Interviewer: The target is galectin-3-binding protein B from the coral Acropora, possibly a single domain of it. Where does our 72-residue minibinder sit?

Target sequence: MSLFIVTVRLAGINDTNVNYTGRVEVLHKGKWGKICRDGWDMNDVKVVCTQLGFKSALAEFVGIDIKDENVSIVISKVDCRGTESAWESCSRTDGHDNCVDDTGAQAMCEPSKLAIEIS

Starting binder: LLSKKEVARQFIQKAKGGSSGEELRKFVSENVEPEIRERALEYLEKVLEGRRKNRNAMYIGIIKFAAFVLSN

Designer: Its first and fourth helices lie against strands and loops around target F61. Every structure and change in binding described here is predicted, not measured. Each trial makes replacements in the best binder so far, called the reference.

Interviewer: What happens with R to I at position 55 and Y to W at position 59?

Designer: Predicted binding is weaker. I55 removes a positive charge near target R37, and W59 adds target V62 and G63 to the tyrosine's partners, F61 and I64. But the binder shifts and its first helix loses contacts, perhaps to accommodate the larger ring.

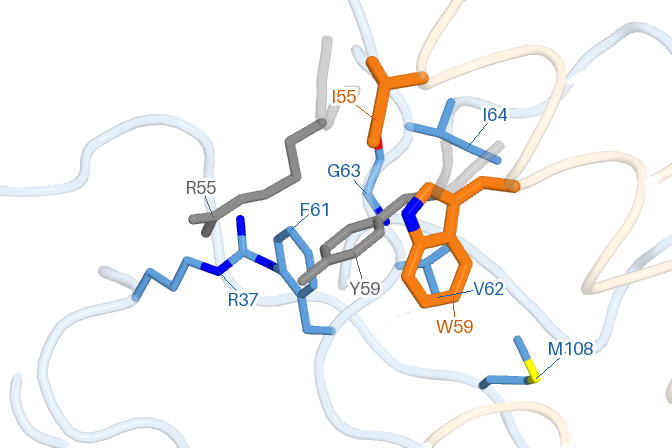
Replacements at 55 and 59 near target R37, F61 and I64, with old side chains gray, new ones orange and target residues blue. Each close-up shows one of several predicted models, with close polar atoms joined by dashes; the text goes by what most predictions agree on, which may be fewer bonds.

Interviewer: And R to F at position 55, with I to E at position 60?

Designer: It ranks far worse, with no reliable placement. Binder I60 rests against target I64, so a charge there may be costly.

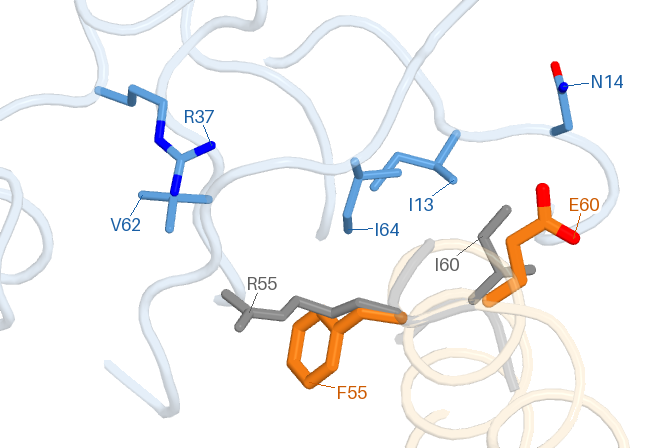
Replacements at 55 and 60, overlaid on the reference pose, near target R37 and I64.

Interviewer: G to A at position 61 and A to V at position 66?

Designer: The ranking is about the same. Position 61 has no lasting target contact either way, and V66 meets target M108 as alanine does. The start remains the reference.

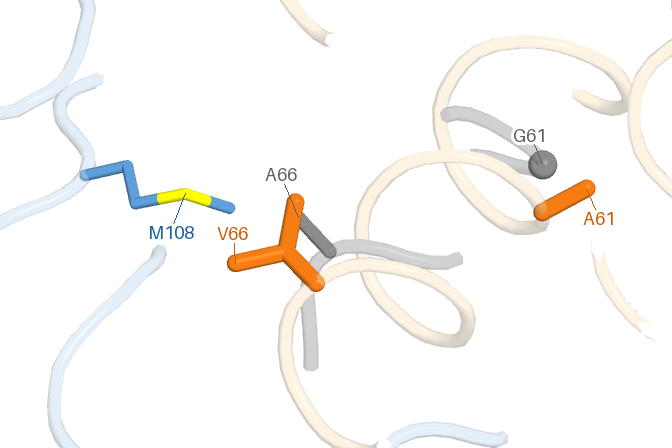
Replacements at 61 and 66, with target M108.

Interviewer: What about I to K at position 60 and K to F at position 64?

Designer: The modelled interface deteriorates sharply, and the pose is uncertain. Likely costs are binder I60's nonpolar contact with target I64 and binder K64's salt bridge to target D15.

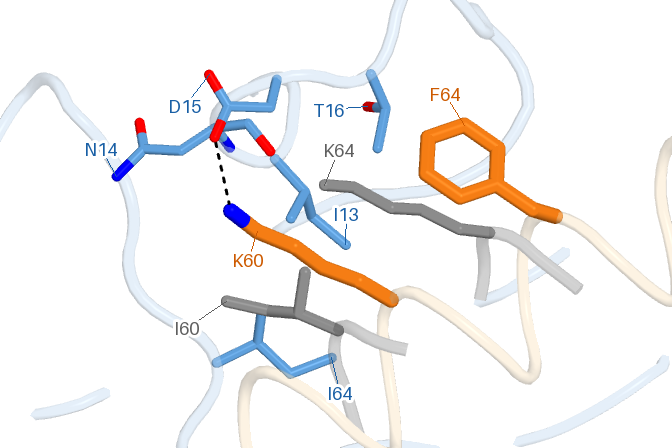
Replacements at 60 and 64, with target D15 and I64.

Interviewer: K to N at position 5, plus A to M at position 66?

Designer: That ranks worse. N5 trades a salt bridge with target E110 for a hydrogen bond and leaves target L58. M66 still meets target M108, but binder L70 loses target Y20, possibly because of the added bulk nearby.

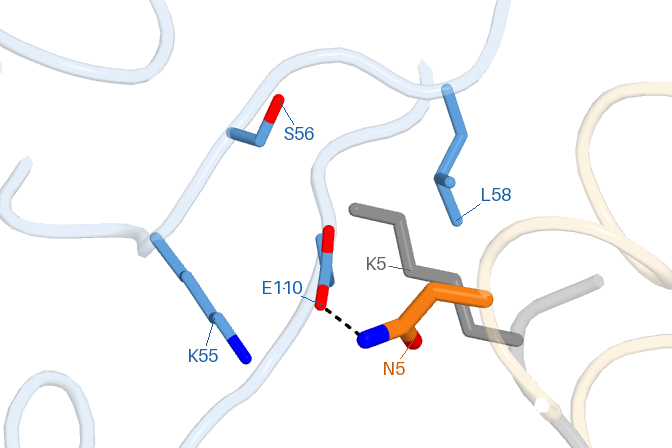
K to N at position 5, near target L58 and E110.

Interviewer: How do K to N at position 16 and Y to F at position 59 fare?

Designer: The modelled interaction gets weaker. The shorter, neutral N16 loses lysine's salt bridge and backbone hydrogen bond to target E60, a plausible cause. F59 keeps target F61 and I64, though the pose moves.

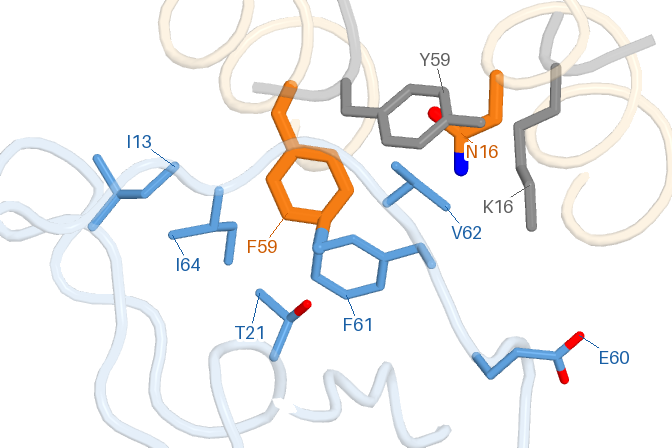
Replacements at 16 and 59, near target E60, F61 and I64.

Interviewer: I to T at position 12, with L to M at position 70?

Designer: Predicted binding weakens. T12 keeps target A59 and adds F61; M70 keeps target Y20 and adds L58 and P111. Those gains may be outweighed by a hydroxyl on a nonpolar surface, or by the loss of binder K64's salt bridge.

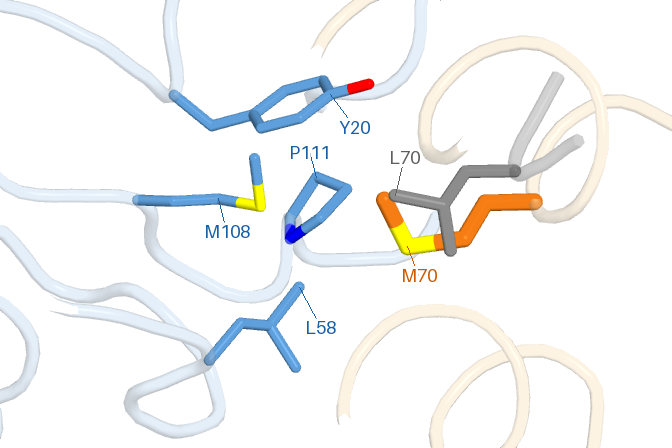
L to M at position 70, near target Y20, L58 and P111.

Interviewer: K to V at position 5 and R to K at position 52?

Designer: The modelled interface improves, and this becomes the reference. V5 touches target E110 without lysine's salt bridge, while binder R9 now pairs with E110 and lies against target L58. That handover may help, though position 52, away from steady contact, changes too.

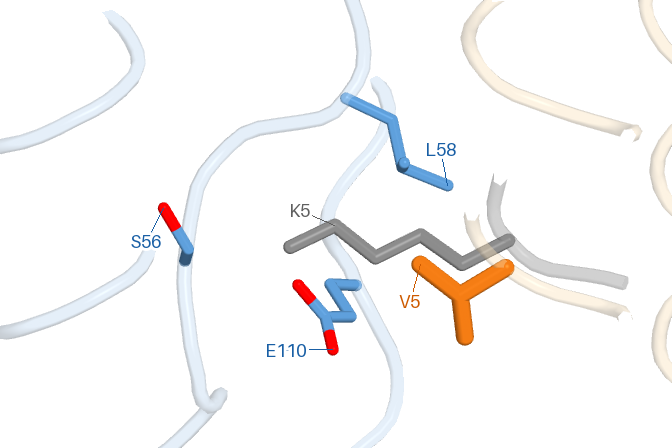
K to V at position 5, near target L58 and E110.

Interviewer: What of I to F at position 12 and K to T at position 64?

Designer: It ranks far worse and has no dependable pose. Phenylalanine may crowd the spot where binder I12 meets target A59, and threonine cannot form lysine's salt bridge to target D15.

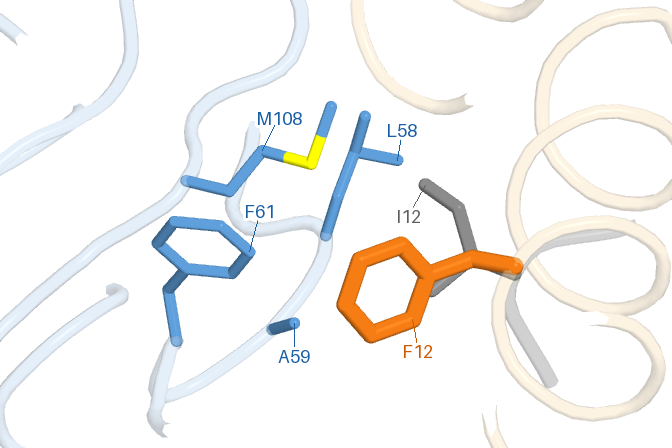
I to F at position 12, with target A59 and F61.

Interviewer: S to A at position 19, plus Y to L at position 59?

Designer: Predicted binding is stronger, so both carry forward. L59 covers target F61 and I64 as tyrosine does, while loop position 19 stays off the interface. Binder I63 exchanges target T21 for M108, but the contacts offer no clear explanation.

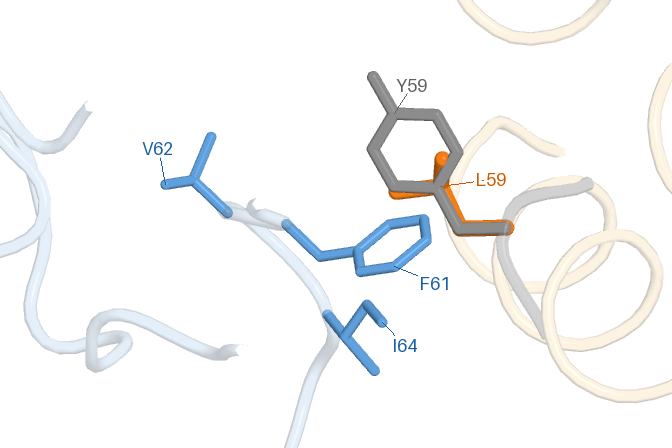
Y to L at position 59, near target F61 and I64.

Interviewer: K to M at position 14 and K to H at position 64?

Designer: The modelled interaction gets much weaker, and contacts don't show why. Position 14 has no stable partner, and H64 only grazes target D15 and T16, like K64 in this reference. Losing two positive charges might matter.

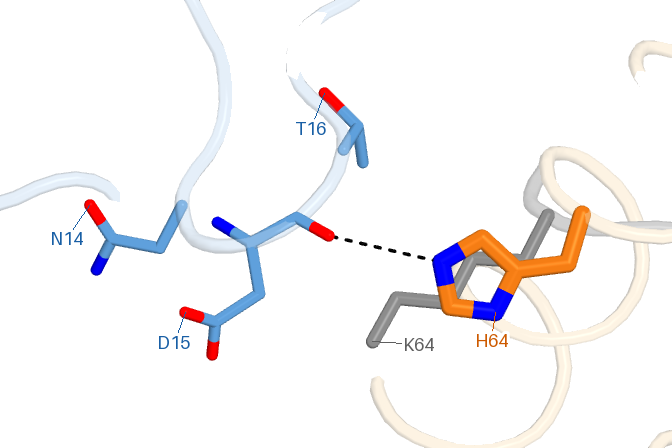
K to H at position 64, near target D15 and T16.

Interviewer: And L to I at position 59, with K to D at position 64?

Designer: That ranks far worse. I59 retains target F61 and I64, and D64 gains hydrogen bonds to target N14 and T16. Repulsion from target D15 could outweigh those, or isoleucine's branching may suit the helix less well.

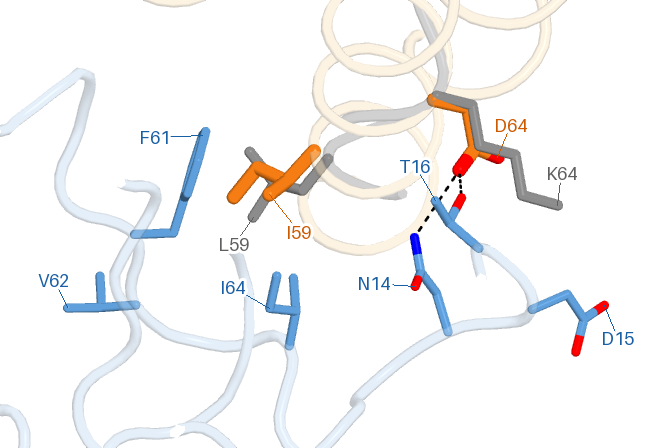
Replacements at 59 and 64, near target N14, D15, T16 and F61.

Interviewer: L to Y at position 59 and S to E at position 71?

Designer: The modelled interaction gets stronger, making this the reference. Y59 keeps leucine's partners. Where serine has no regular contact, E71 lies against target V18 and Y20 and hydrogen-bonds to Y20. Its longer reach is a plausible reason, though this trial doesn't isolate it.

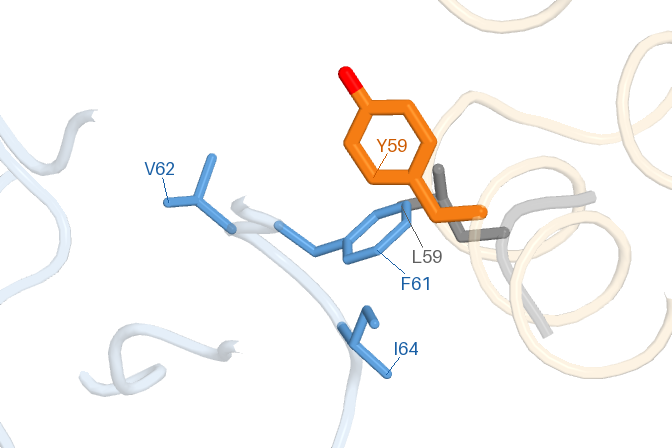
L to Y at position 59, near target F61 and I64.

Interviewer: How about V to R at position 5 and I to M at position 62?

Designer: Predicted binding is much weaker. R5 adds a salt bridge to target E110 and hydrogen bonds to target S56 and the A57 backbone. However, M62 largely loses isoleucine's contact with target F61, and binder I60 leaves target I64. The polar gains seemingly cannot repay the lost packing.

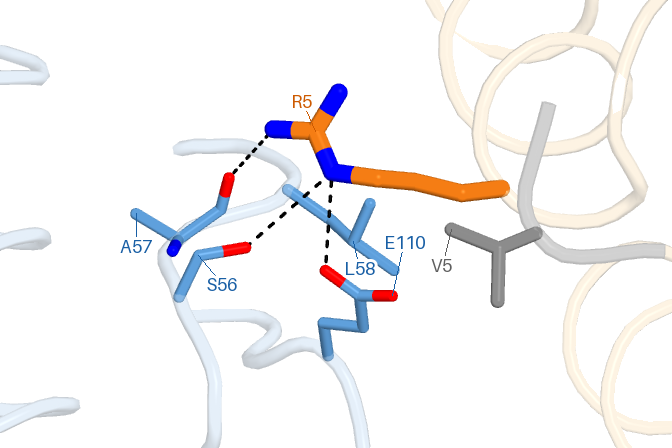
V to R at position 5, near target S56, A57 and E110.

Interviewer: Y to L at position 59, with I to V at position 62?

Designer: Predicted binding is essentially unchanged, and the reference stays. Both positions still meet target F61, and L59 keeps target I64, suggesting some tolerance for smaller nonpolar side chains.

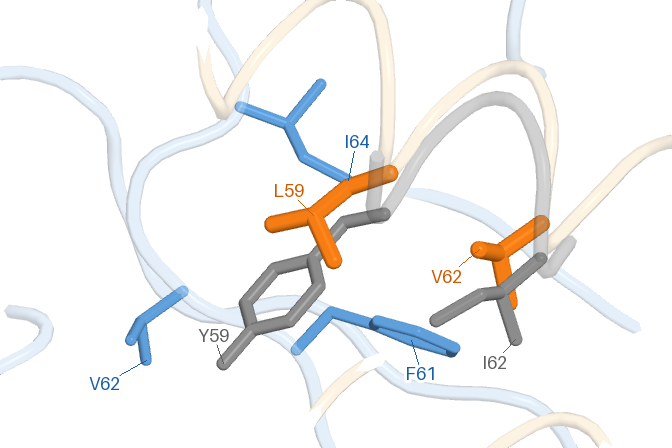
Replacements at 59 and 62, near target F61 and I64.

Interviewer: R to L at position 9 and K to L at position 16?

Designer: The modelled interface deteriorates greatly. L9 loses the salt bridge to target E110 and only brushes target L58. L16 keeps target F61 but loses both polar links to target E60. Those charge pairs probably help hold the first helix.

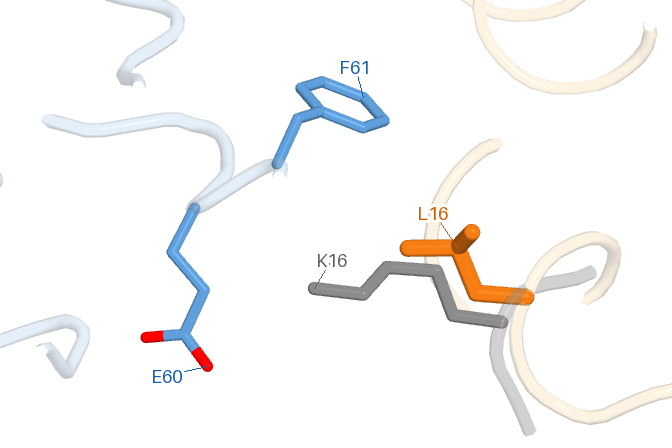
K to L at position 16, near target E60 and F61.

Interviewer: R to Q at position 9, plus A to L at position 66?

Designer: It ranks far worse. Q9 keeps target L58 but loses the bridge to target E110. L66 still meets target M108, while binder L70 and E71 lose target P111 and V18, respectively. Lost charge and added bulk could both contribute.

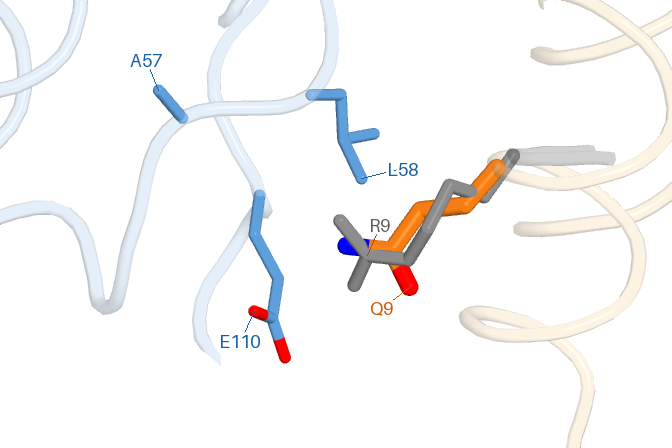
R to Q at position 9, near target L58 and E110.

Interviewer: I to W at position 60 and L to H at position 70?

Designer: The modelled interaction gets far weaker, with no trustworthy pose. Tryptophan may be too large for isoleucine's place against target I64, and histidine too polar for leucine's against target Y20 and P111.

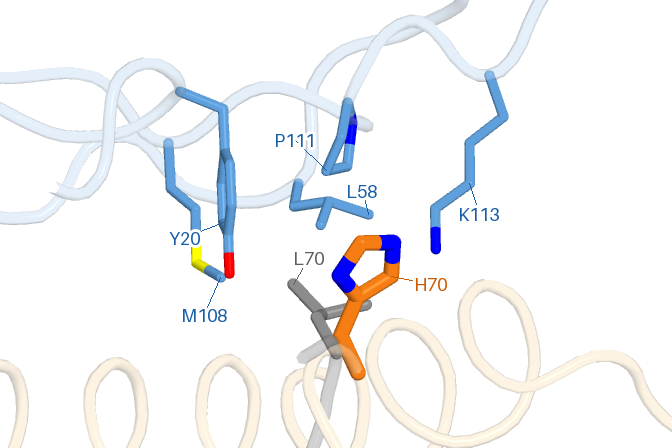
L to H at position 70, with target Y20 and P111.

Interviewer: Which design is best overall?

Designer: The one carrying K to V at position 5, S to A at position 19, R to K at position 52 and S to E at position 71, with Y59 restored. It ranks far better than the start, and its interface is confidently predicted.

Its sequence: LLSKVEVARQFIQKAKGGASGEELRKFVSENVEPEIRERALEYLEKVLEGRKKNRNAMYIGIIKFAAFVLEN

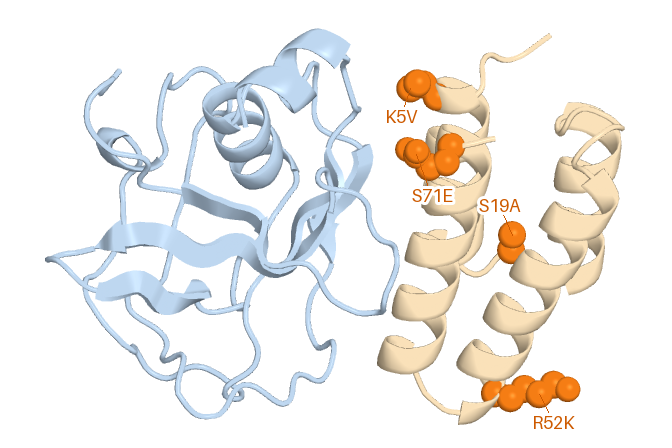
The final complex, with the target pale blue, the binder pale orange and side chains differing from the start as orange spheres.

Interviewer: So what does this target want from a binder?

Designer: Since the replacements come in pairs, individual preferences are inferences. The predictions favor a nonpolar face over target F61 and I64: tyrosine or leucine at binder position 59, isoleucine or valine at 62, and isoleucine at 60 and 63. Around it, they favor binder I12 against target A59, a small residue at 66 against target M108, and binder L70 against target Y20.

They also favor binder R9 and K16 opposite target E110 and E60, valine at 5, and glutamate at 71 reaching target Y20. Binder K64 is best kept despite its faint contact, since every variant replacing it ranks far worse. They argue against charge or great bulk at 60, large residues at 66, and giving up central packing for extra polar contacts at the edge.